Nanobody mutations at the surface of YoeB

A phenylalanine on a strand near the start of YoeB, a putative bacterial mRNA interferase, marks the site considered here. Helical leucines and several polar side chains lie around it.

Target sequence: MEIVFLPKANDDLDFWKKSGNSIVQKKIHSLLLAISDSPFEGIGKPEPLKYNLTGKWSRRINSEHRIIYAVSEIEQIIKIYSLRGHYN

Starting nanobody: EVQLVESGGRLVRTGGSLRLSCAASGFTSSIKTMGWFRQAPGKEREVVAAIQVASGSTWHADFVKGRFTISRDNAKNTVYLQMNSLKPEDTAVYYCAAASFPLLKLYPLLVAYWGQGTQVTVSS

The predicted pose of the binder on its target:
Amino acid sequence: MEIVFLPKANDDLDFWKKSGNSIVQKKIHSLLLAISDSPFEGIGKPEPLKYNLTGKWSRRINSEHRIIYAVSEIEQIIKIYSLRGHYN
Amino acid sequence: EVQLVESGGRLVRTGGSLRLSCAASGFTSSIKTMGWFRQAPGKEREVVAAIQVASGSTWHADFVKGRFTISRDNAKNTVYLQMNSLKPEDTAVYYCAAASFPLLKLYPLLVAYWGQGTQVTVSS
């Protein structure tokens, strides 16, 4: 299933590249690989989101940052909405 | 480990055509997406095109709109960039790139392997 980055996620990838934070960059890489292999289980405490984010999932980068994503079975894609920040 | 080797960069006239090749070798089963970036002097490296190894799905940047076409020879682990209607602003070093998971397009942060680059120069 292919991974597609939405506009905010594109900006977040740019931010992390320019940050030079190799620990976060490596974590993002492993989480995206895990999402690609098994979108709903694996590392990073995958968690379905609620309310206005119903249908989206979260994976933990660290205490401060999450990957927010959704799976489209019809399109056979994984949409990445964000790689920076924290939802409640 | 994966090695990427580009070839085909040269001097061509405006309006001309050129085909770049990138051969992948080593542990190529790890490669899920391949593509091309370019870097003009004094500019940041920018993504040009990408192809998913398994599906064959392609993506092209808007600035190459119908002029460039990425393709792949599965048997040879080789990707190509067919470049038509070349303009002076296409002058750059072109880099082959590969990622370990299926992406619609490539991002520098997510590239696992880079080629050495091949120079394309488009004259007036």
């Amino acid at each position: 299933m292919e991974i597609v980055f939405l506009p905010k996620a594109n900006d977040d990838l740019d931010f992390w590249k320019k940050s030079g934070n190799s620990i976060v960059q490596k974590k993002i890489h492993s989480l995206l690989l895990a999402i690609s292999d098994s979108p709903f289980e694996g590392i990073g405490k995958p968690e379905p989101l609620k309310y206005n984010l119903t249908g989206k999932w979260s994976r933990r980068i660290n205490s401060e940052h999450r990957i927010i994503y959704a799976v489209s079975e019809i399109e056979q894609i994984i949409k990445i909405y964000s790689l920076r920040g924290h939802y409640n | 480990e994966v090695q990427l080797v580009e070839s085909g960069g040269r001097l061509v006239r405006t309006g001309g055509s050129l085909r770049l090749s990138c051969a992948a070798s080593g542990f190529t089963s790890s490669i899920k997406t391949m593509g091309w970036f370019r870097q003009a002097p004094g500019k940041e490296r920018e993504v040009v095109a990408a192809i998913q190894v398994a599906s064959g799905s392609t993506w092209h940047a808007d600035f190459v709109k119908g002029r460039f076409t990425i393709s792949r020879d599965n048997a040879k682990n080789t990707v190509y960039l067919q470049m038509n209607s070349l303009k002076p602003e296409d002058t750059a070093v072109y880099y082959c790139a590969a990622a370990s998971f299926p992406l619609l397009k490539l991002y520098p942060l997510l590239v696992a392997y880079w080629g050495q680059g091949t120079q394309v120069t488009v004259s007036s």

All structures and binding outcomes below are computed predictions, and none has been measured.

The starting nanobody meets target Phe5 and its surroundings mainly through the CDR3 loop. Binder position 52 lies in CDR2 and positions 100 to 110 in CDR3; every other residue named belongs to YoeB. Numbering runs sequentially along each chain, without an antibody scheme. Each candidate is made from, and compared with, the best design so far, called the parent sequence.

1. What does Leu110→Met do to the starting design? Result: predicted binding is greatly reduced. Methionine still meets target Phe5 and Leu32 but loses Leu13, and the backbone hydrogen bond between binder Leu104 and target Ile3 disappears. A flexible, unbranched chain may fit this hydrophobic patch less snugly than leucine, which stays.

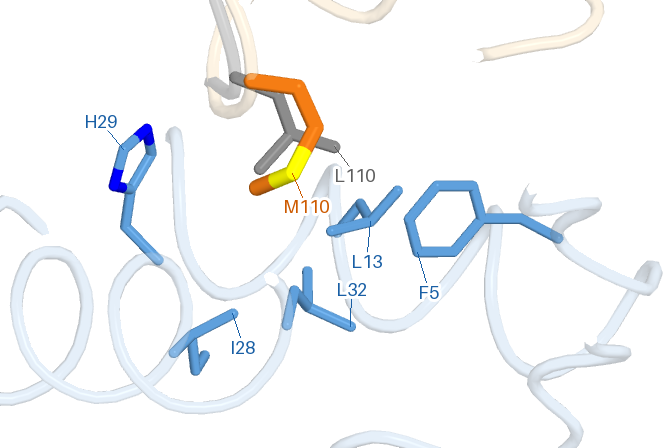
Leu110→Met near target Phe5, Leu13 and Leu32, with the old side chain gray, the new one orange and target residues blue. Dashes in these pictures mark polar contacts in a single prediction; the text counts only contacts that most of the models share.

2. How does Pro102→Ile fare? Result: it ranks better and becomes the parent sequence. Isoleucine keeps the contact with target Glu2 and the backbone hydrogen bond to Ile3, and also reaches Met1. Binder Leu109 gains target Trp16. The added nonpolar contact plausibly outweighs losses elsewhere, including the backbone bond from binder Leu104.

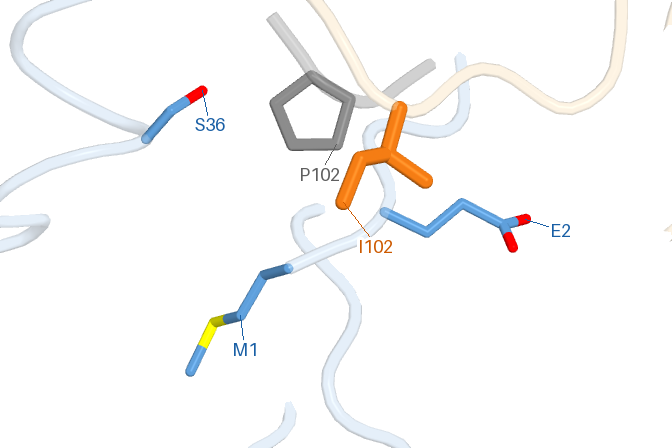
Pro102→Ile beside target Met1, Glu2 and Ser36.

3. What follows from Ser100→Leu? Result: the mutation is predicted to weaken binding, so serine remains. Neither side chain holds a steady contact with YoeB. Binder Leu109 and Leu110 actually gain interactions with target His29 and Leu13, respectively, so the contacts do not explain the decline.

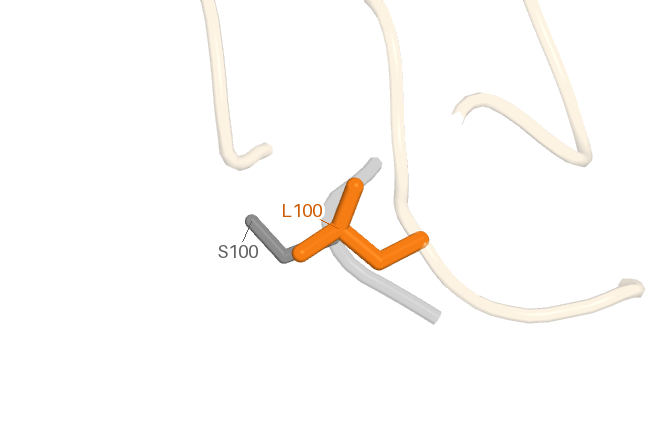
Ser100→Leu, with no target residue close enough to draw.

4. How does the interface respond to Phe101→Arg? Result: the modelled interface deteriorates sharply. Phenylalanine lies against target Ile3, His29, Leu32 and Leu33, whereas the arginine candidate cannot be placed reliably on YoeB. A likely reason is the cost of burying a charge against a mostly nonpolar surface.

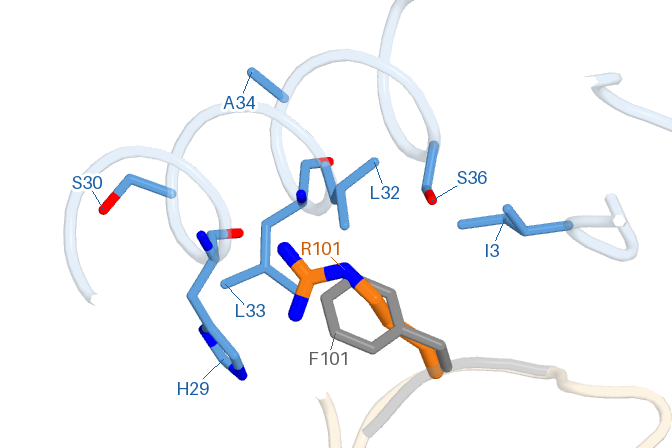
Phe101→Arg laid onto the parent's pose, near target Ile3, His29, Leu32 and Leu33.

5. In CDR2, what is the effect of Gln52→Arg? Result: predicted binding is essentially unchanged, and glutamine stays. Glutamine's hydrogen bond to target Glu2 gives way to a glancing contact. Opposite charges can attract, but placing them near each other does not guarantee a salt bridge.

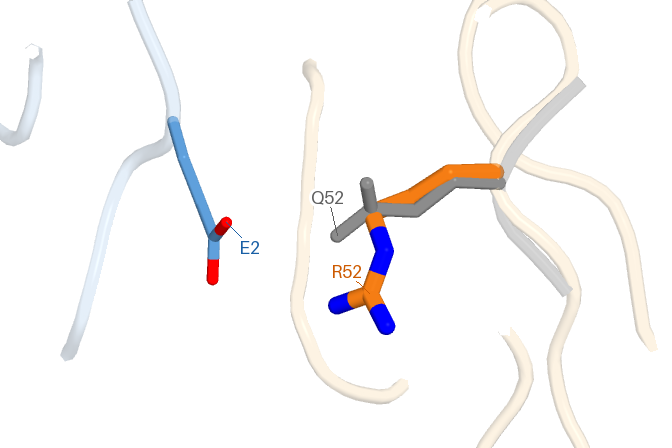
Gln52→Arg beside target Glu2.

6. Where does Leu110→Phe rank? Result: far worse than the parent sequence. Leucine here rests on target Phe5, while the ring also reaches Leu13, Ile28, His29 and Leu32. However, binder Tyr107, Pro108 and Leu109 lose their packing against target Asn10, Lys17 and Leu13, respectively. The bulkier residue seems to gain contact at its neighbours' expense.

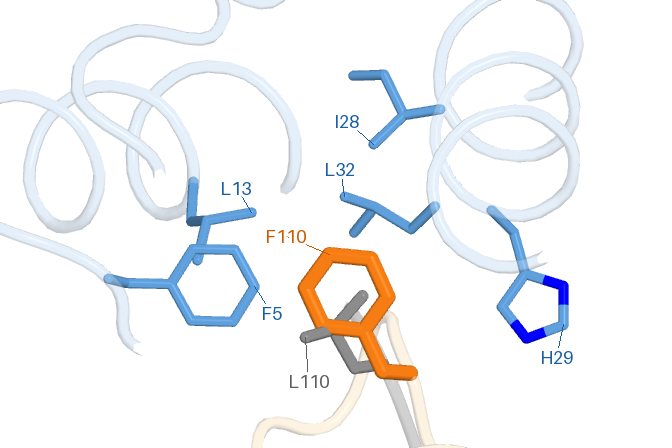
Leu110→Phe among target Phe5, Leu13, Ile28, His29 and Leu32.

7. What happens with Tyr107→Glu? Result: predicted binding falls steeply. Tyrosine covers target Phe5, Asn10 and Leu13 and hydrogen-bonds to Asn10; glutamate retains only Leu13. A small charged group is probably a poor substitute for a broad ring with a polar tip.

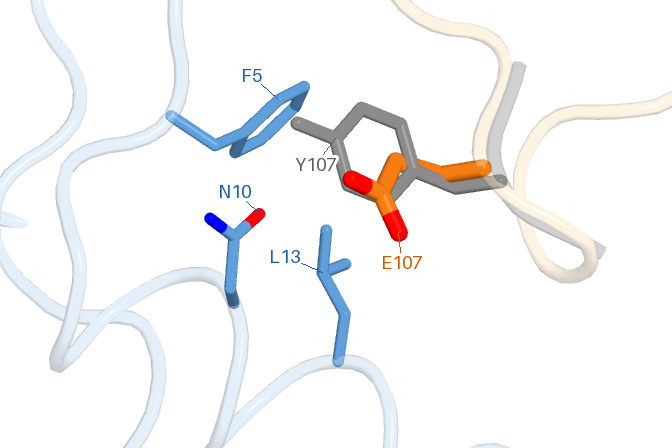
Tyr107→Glu near target Phe5, Asn10 and Leu13.

8. And Tyr107→Ile, at the same position? Result: it ranks worse, so tyrosine stays. Isoleucine preserves contact with target Phe5 and Leu13 but gives up Asn10, and binder Pro108 loses target Lys17. The penalty is milder than with glutamate, suggesting that nonpolar coverage supplies part of tyrosine's value.

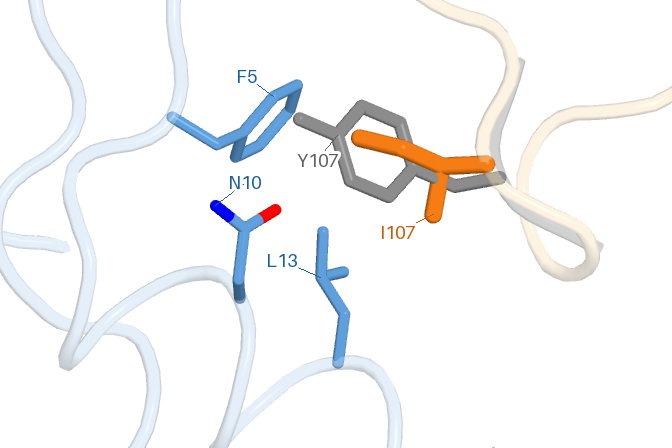
Tyr107→Ile beside target Phe5, Asn10 and Leu13.

9. What comes of Leu110→Arg? Result: binding is predicted to weaken greatly. Leucine sits against target Phe5, but no dependable arrangement of the complex emerges with arginine. Its length and charge both seem ill suited to the space beside that ring.

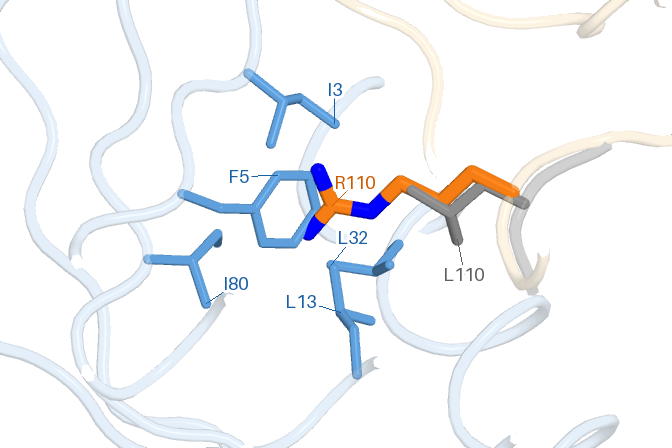
Leu110→Arg laid onto the parent's pose, near target Ile3, Phe5, Leu13 and Leu32.

10. How does the pair Phe101→Tyr + Leu109→Met compare? Result: predicted binding is reduced, and neither mutation is kept. Tyrosine gains target Phe5 but leaves His29 and Leu33. Methionine holds target Leu13 and Gln25 while losing Trp16 and Lys17. Both give up contacts, so the decline cannot be assigned to either alone.

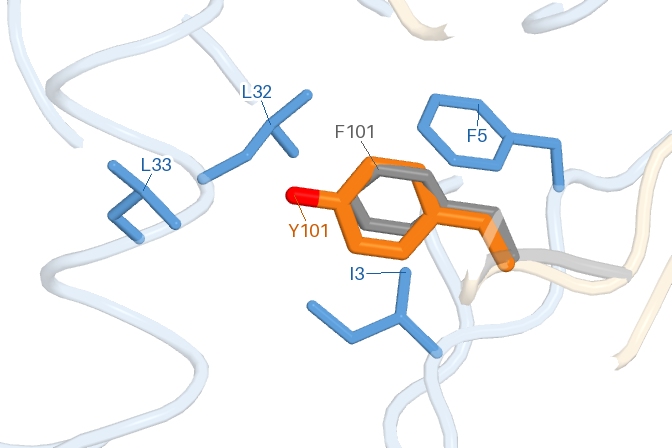
Phe101→Tyr, with the old binder laid onto the new pose, near target Ile3, Phe5, Leu32 and Leu33.

11. What does Ile102→Gly change? Result: the candidate ranks far worse. The backbone hydrogen bond to target Ile3 survives, but packing against Met1 and Glu2 goes, as does binder Gln52's hydrogen bond to Glu2. Backbone pairing alone appears insufficient, and glycine may also loosen the loop.

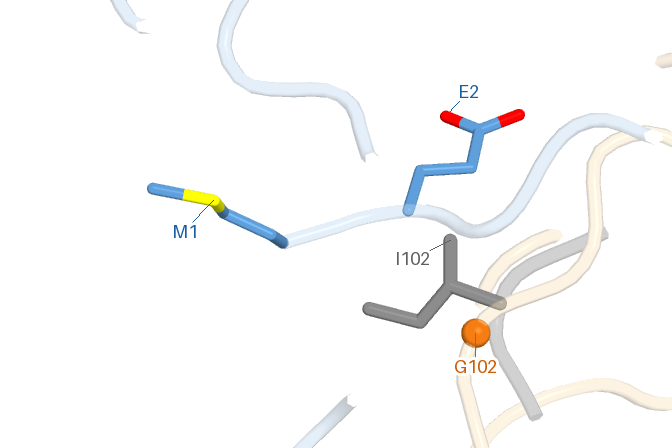
Ile102→Gly beside target Met1 and Glu2.

12. What is the outcome of Phe101→Leu? Result: the modelled interface improves, and this becomes the parent sequence. Leucine keeps target Leu32 and Leu33 while releasing Ile3 and His29. Binder Leu103 now meets Ile3, and Leu110 meets His29 and Leu32, although Tyr107 loses its packing on Asn10. The smaller hydrophobic side chain may let its neighbours settle closer.

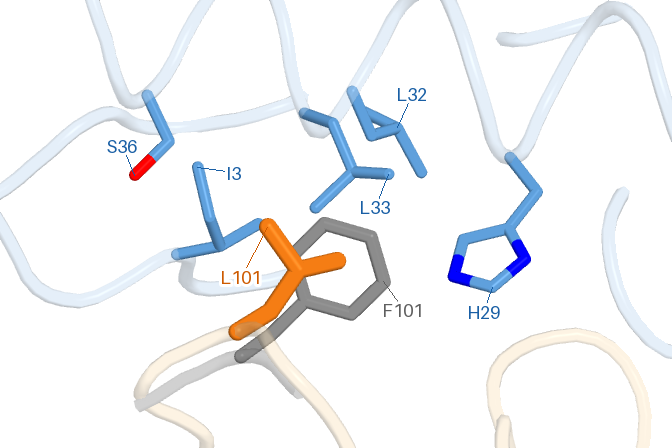
Phe101→Leu near target Ile3, His29, Leu32 and Leu33.

13. Taken together, what do Leu104→Pro + Leu109→Ile do? Result: they are predicted to strengthen binding, and both enter the parent sequence. Position 104 only grazes the target before and after. Isoleucine at 109 keeps target Leu13 and Gln25, exchanging Trp16 and Ile28 for Lys17. Proline may stiffen the loop, or isoleucine may fit the helices better, but no candidate separates these effects.

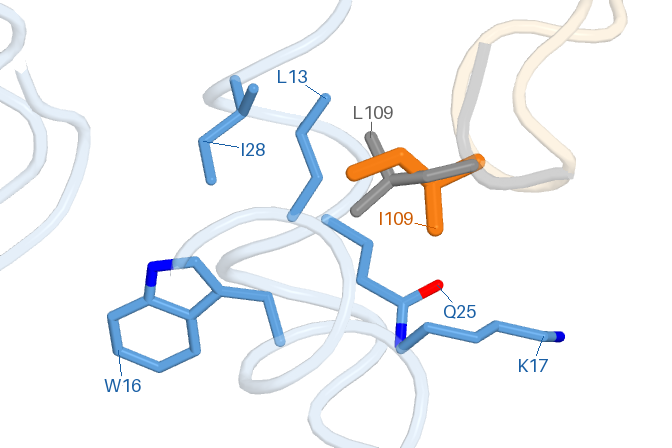
Leu109→Ile among target Leu13, Trp16, Lys17, Gln25 and Ile28.

14. Where does Pro104→Lys leave the design? Result: it ranks about the same, and proline is retained. Proline brushes target Glu2 and Ile3, while lysine only skims Glu2 and forms no salt bridge. With so little contact, this position seems to tolerate quite different side chains.

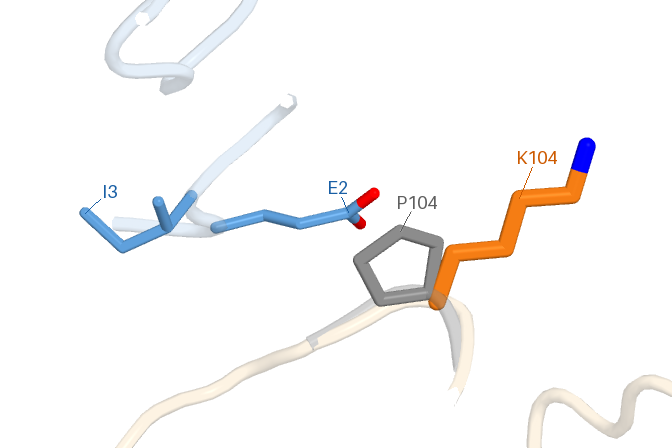
Pro104→Lys beside target Glu2 and Ile3.

15. How does Leu101→Tyr perform? Result: predicted binding is sharply reduced. Leucine nestles against target Leu32 and Leu33, whereas the tyrosine candidate has no trustworthy placement. Since phenylalanine also ranks below leucine, a ring may be bulkier than ideal here, with the hydroxyl adding a cost of burial.

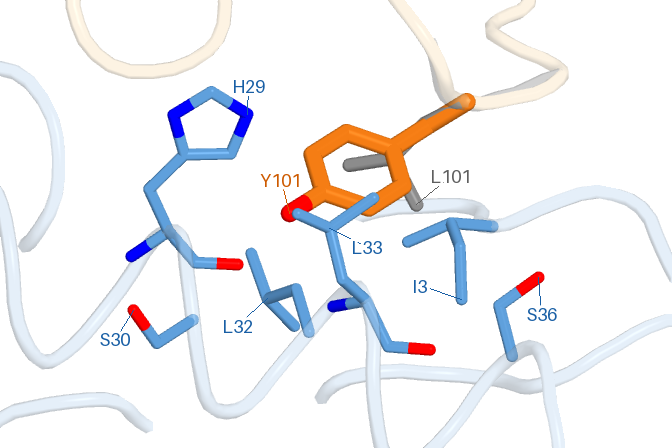
Leu101→Tyr laid onto the parent's pose, near target Ile3, His29, Leu32 and Leu33.

16. What about Leu101→Ser + Ile109→Thr? Result: the modelled interface deteriorates severely. In the parent sequence, position 101 contacts target Leu32 and Leu33, and position 109 contacts Leu13, Lys17 and Gln25. With both residues smaller and more polar, the binder's position becomes uncertain. Lost hydrophobic surface is a plausible cause, though each mutation's share is unknown.

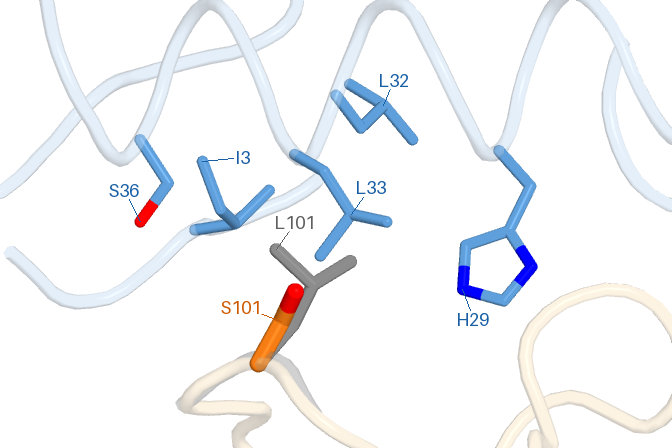
Leu101→Ser laid onto the parent's pose, beside target His29, Leu32 and Leu33.

17. What effect does Leu110→Asn have? Result: it ranks far worse. Leucine now touches target Phe5, His29 and Leu32, and the asparagine candidate yields no convincing complex. Asparagine is close to leucine in size, which suggests that this position needs nonpolar character as well as shape.

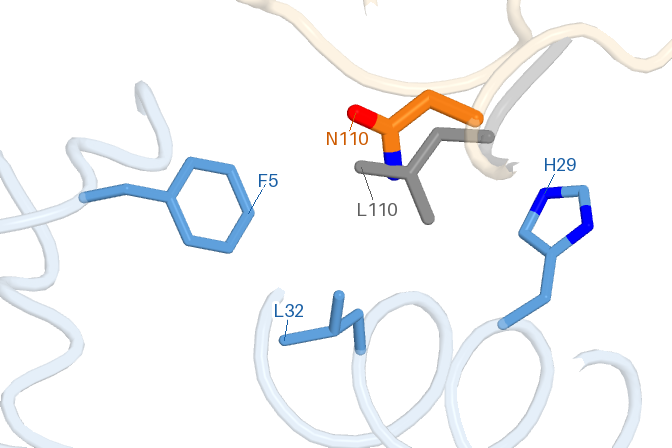
Leu110→Asn laid onto the parent's pose, near target Phe5, His29 and Leu32.

18. How does Tyr107→Lys + Pro108→Glu turn out? Result: predicted binding is reduced, and the pair is dropped. Lysine forms a salt bridge with target Asp14, and glutamate forms one with Lys17, which proline simply touches. Yet position 107 loses target Phe5 and the Asn10 hydrogen bond, while binder Leu110 loses His29 and Leu32. Salt bridges compete with water and may not repay those losses.

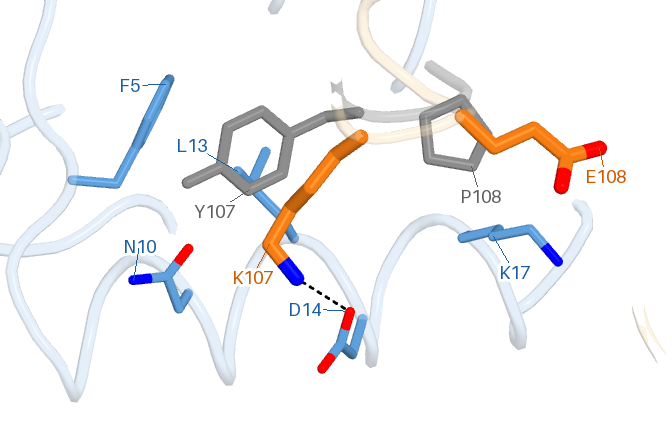
Tyr107→Lys + Pro108→Glu near target Phe5, Asn10, Leu13, Asp14 and Lys17.

19. What does Ser100→Leu + Tyr107→His bring? Result: predicted binding is about unchanged, so the parent sequence stands. Either residue at 100 only brushes target Leu33. Histidine keeps target Leu13, loses Phe5 and hydrogen-bonds to Asp14 instead of Asn10. Elsewhere, binder Pro104 and Ile109 gain packing while Leu110 loses some. These shifts may balance, but histidine is never tested alone.

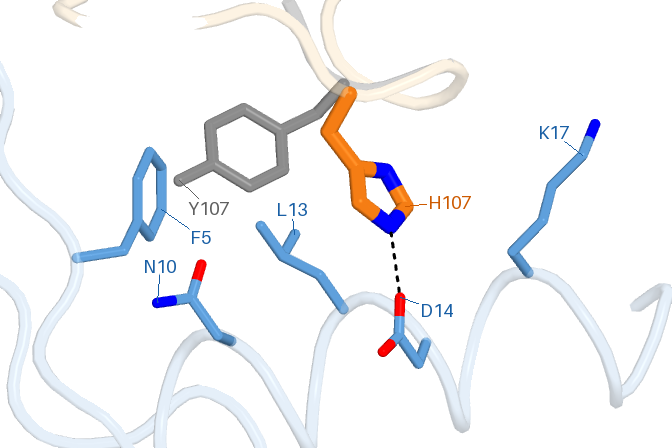
Tyr107→His near target Phe5, Asn10, Leu13 and Asp14.

The best design is candidate 13, which carries Phe101→Leu + Pro102→Ile + Leu104→Pro + Leu109→Ile. It ranks far better than the start, and its interface is predicted with confidence.

Final sequence: EVQLVESGGRLVRTGGSLRLSCAASGFTSSIKTMGWFRQAPGKEREVVAAIQVASGSTWHADFVKGRFTISRDNAKNTVYLQMNSLKPEDTAVYYCAAASLILPKLYPILVAYWGQGTQVTVSS

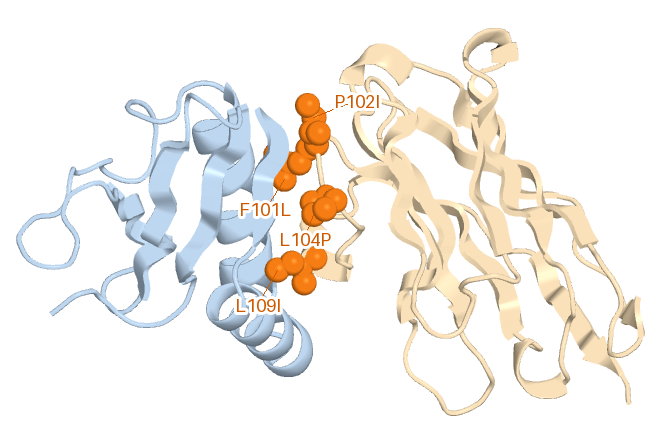
The final complex, with YoeB pale blue, the nanobody pale orange and the side chains that differ from the start as orange spheres.

What, then, does YoeB want from a binder? The predictions favor a largely hydrophobic CDR3 spanning the target's first strand and neighbouring helices. Leucine is preferred at binder position 101, against target Leu32 and Leu33, and at 110, against Phe5, His29 and Leu32. Binder Ile102 combines packing on target Met1 and Glu2 with a backbone hydrogen bond to Ile3, which binder Leu103 also contacts. At 107, the predictions favor a ring that can hydrogen-bond, as tyrosine does with target Asn10. Binder Pro108 and Ile109 cover target Lys17, with Ile109 extending to Leu13 and Gln25, although its benefit is seen only alongside Pro104.

Binder positions 52 and 104 appear more forgiving. The changes to avoid are charge or aromatic bulk at 101 and 110, methionine or asparagine at 110, glycine at 102 and glutamate at 107. On this surface, the predictions favor well-fitted nonpolar side chains over extra contacts or salt bridges that come at the cost of neighbouring packing.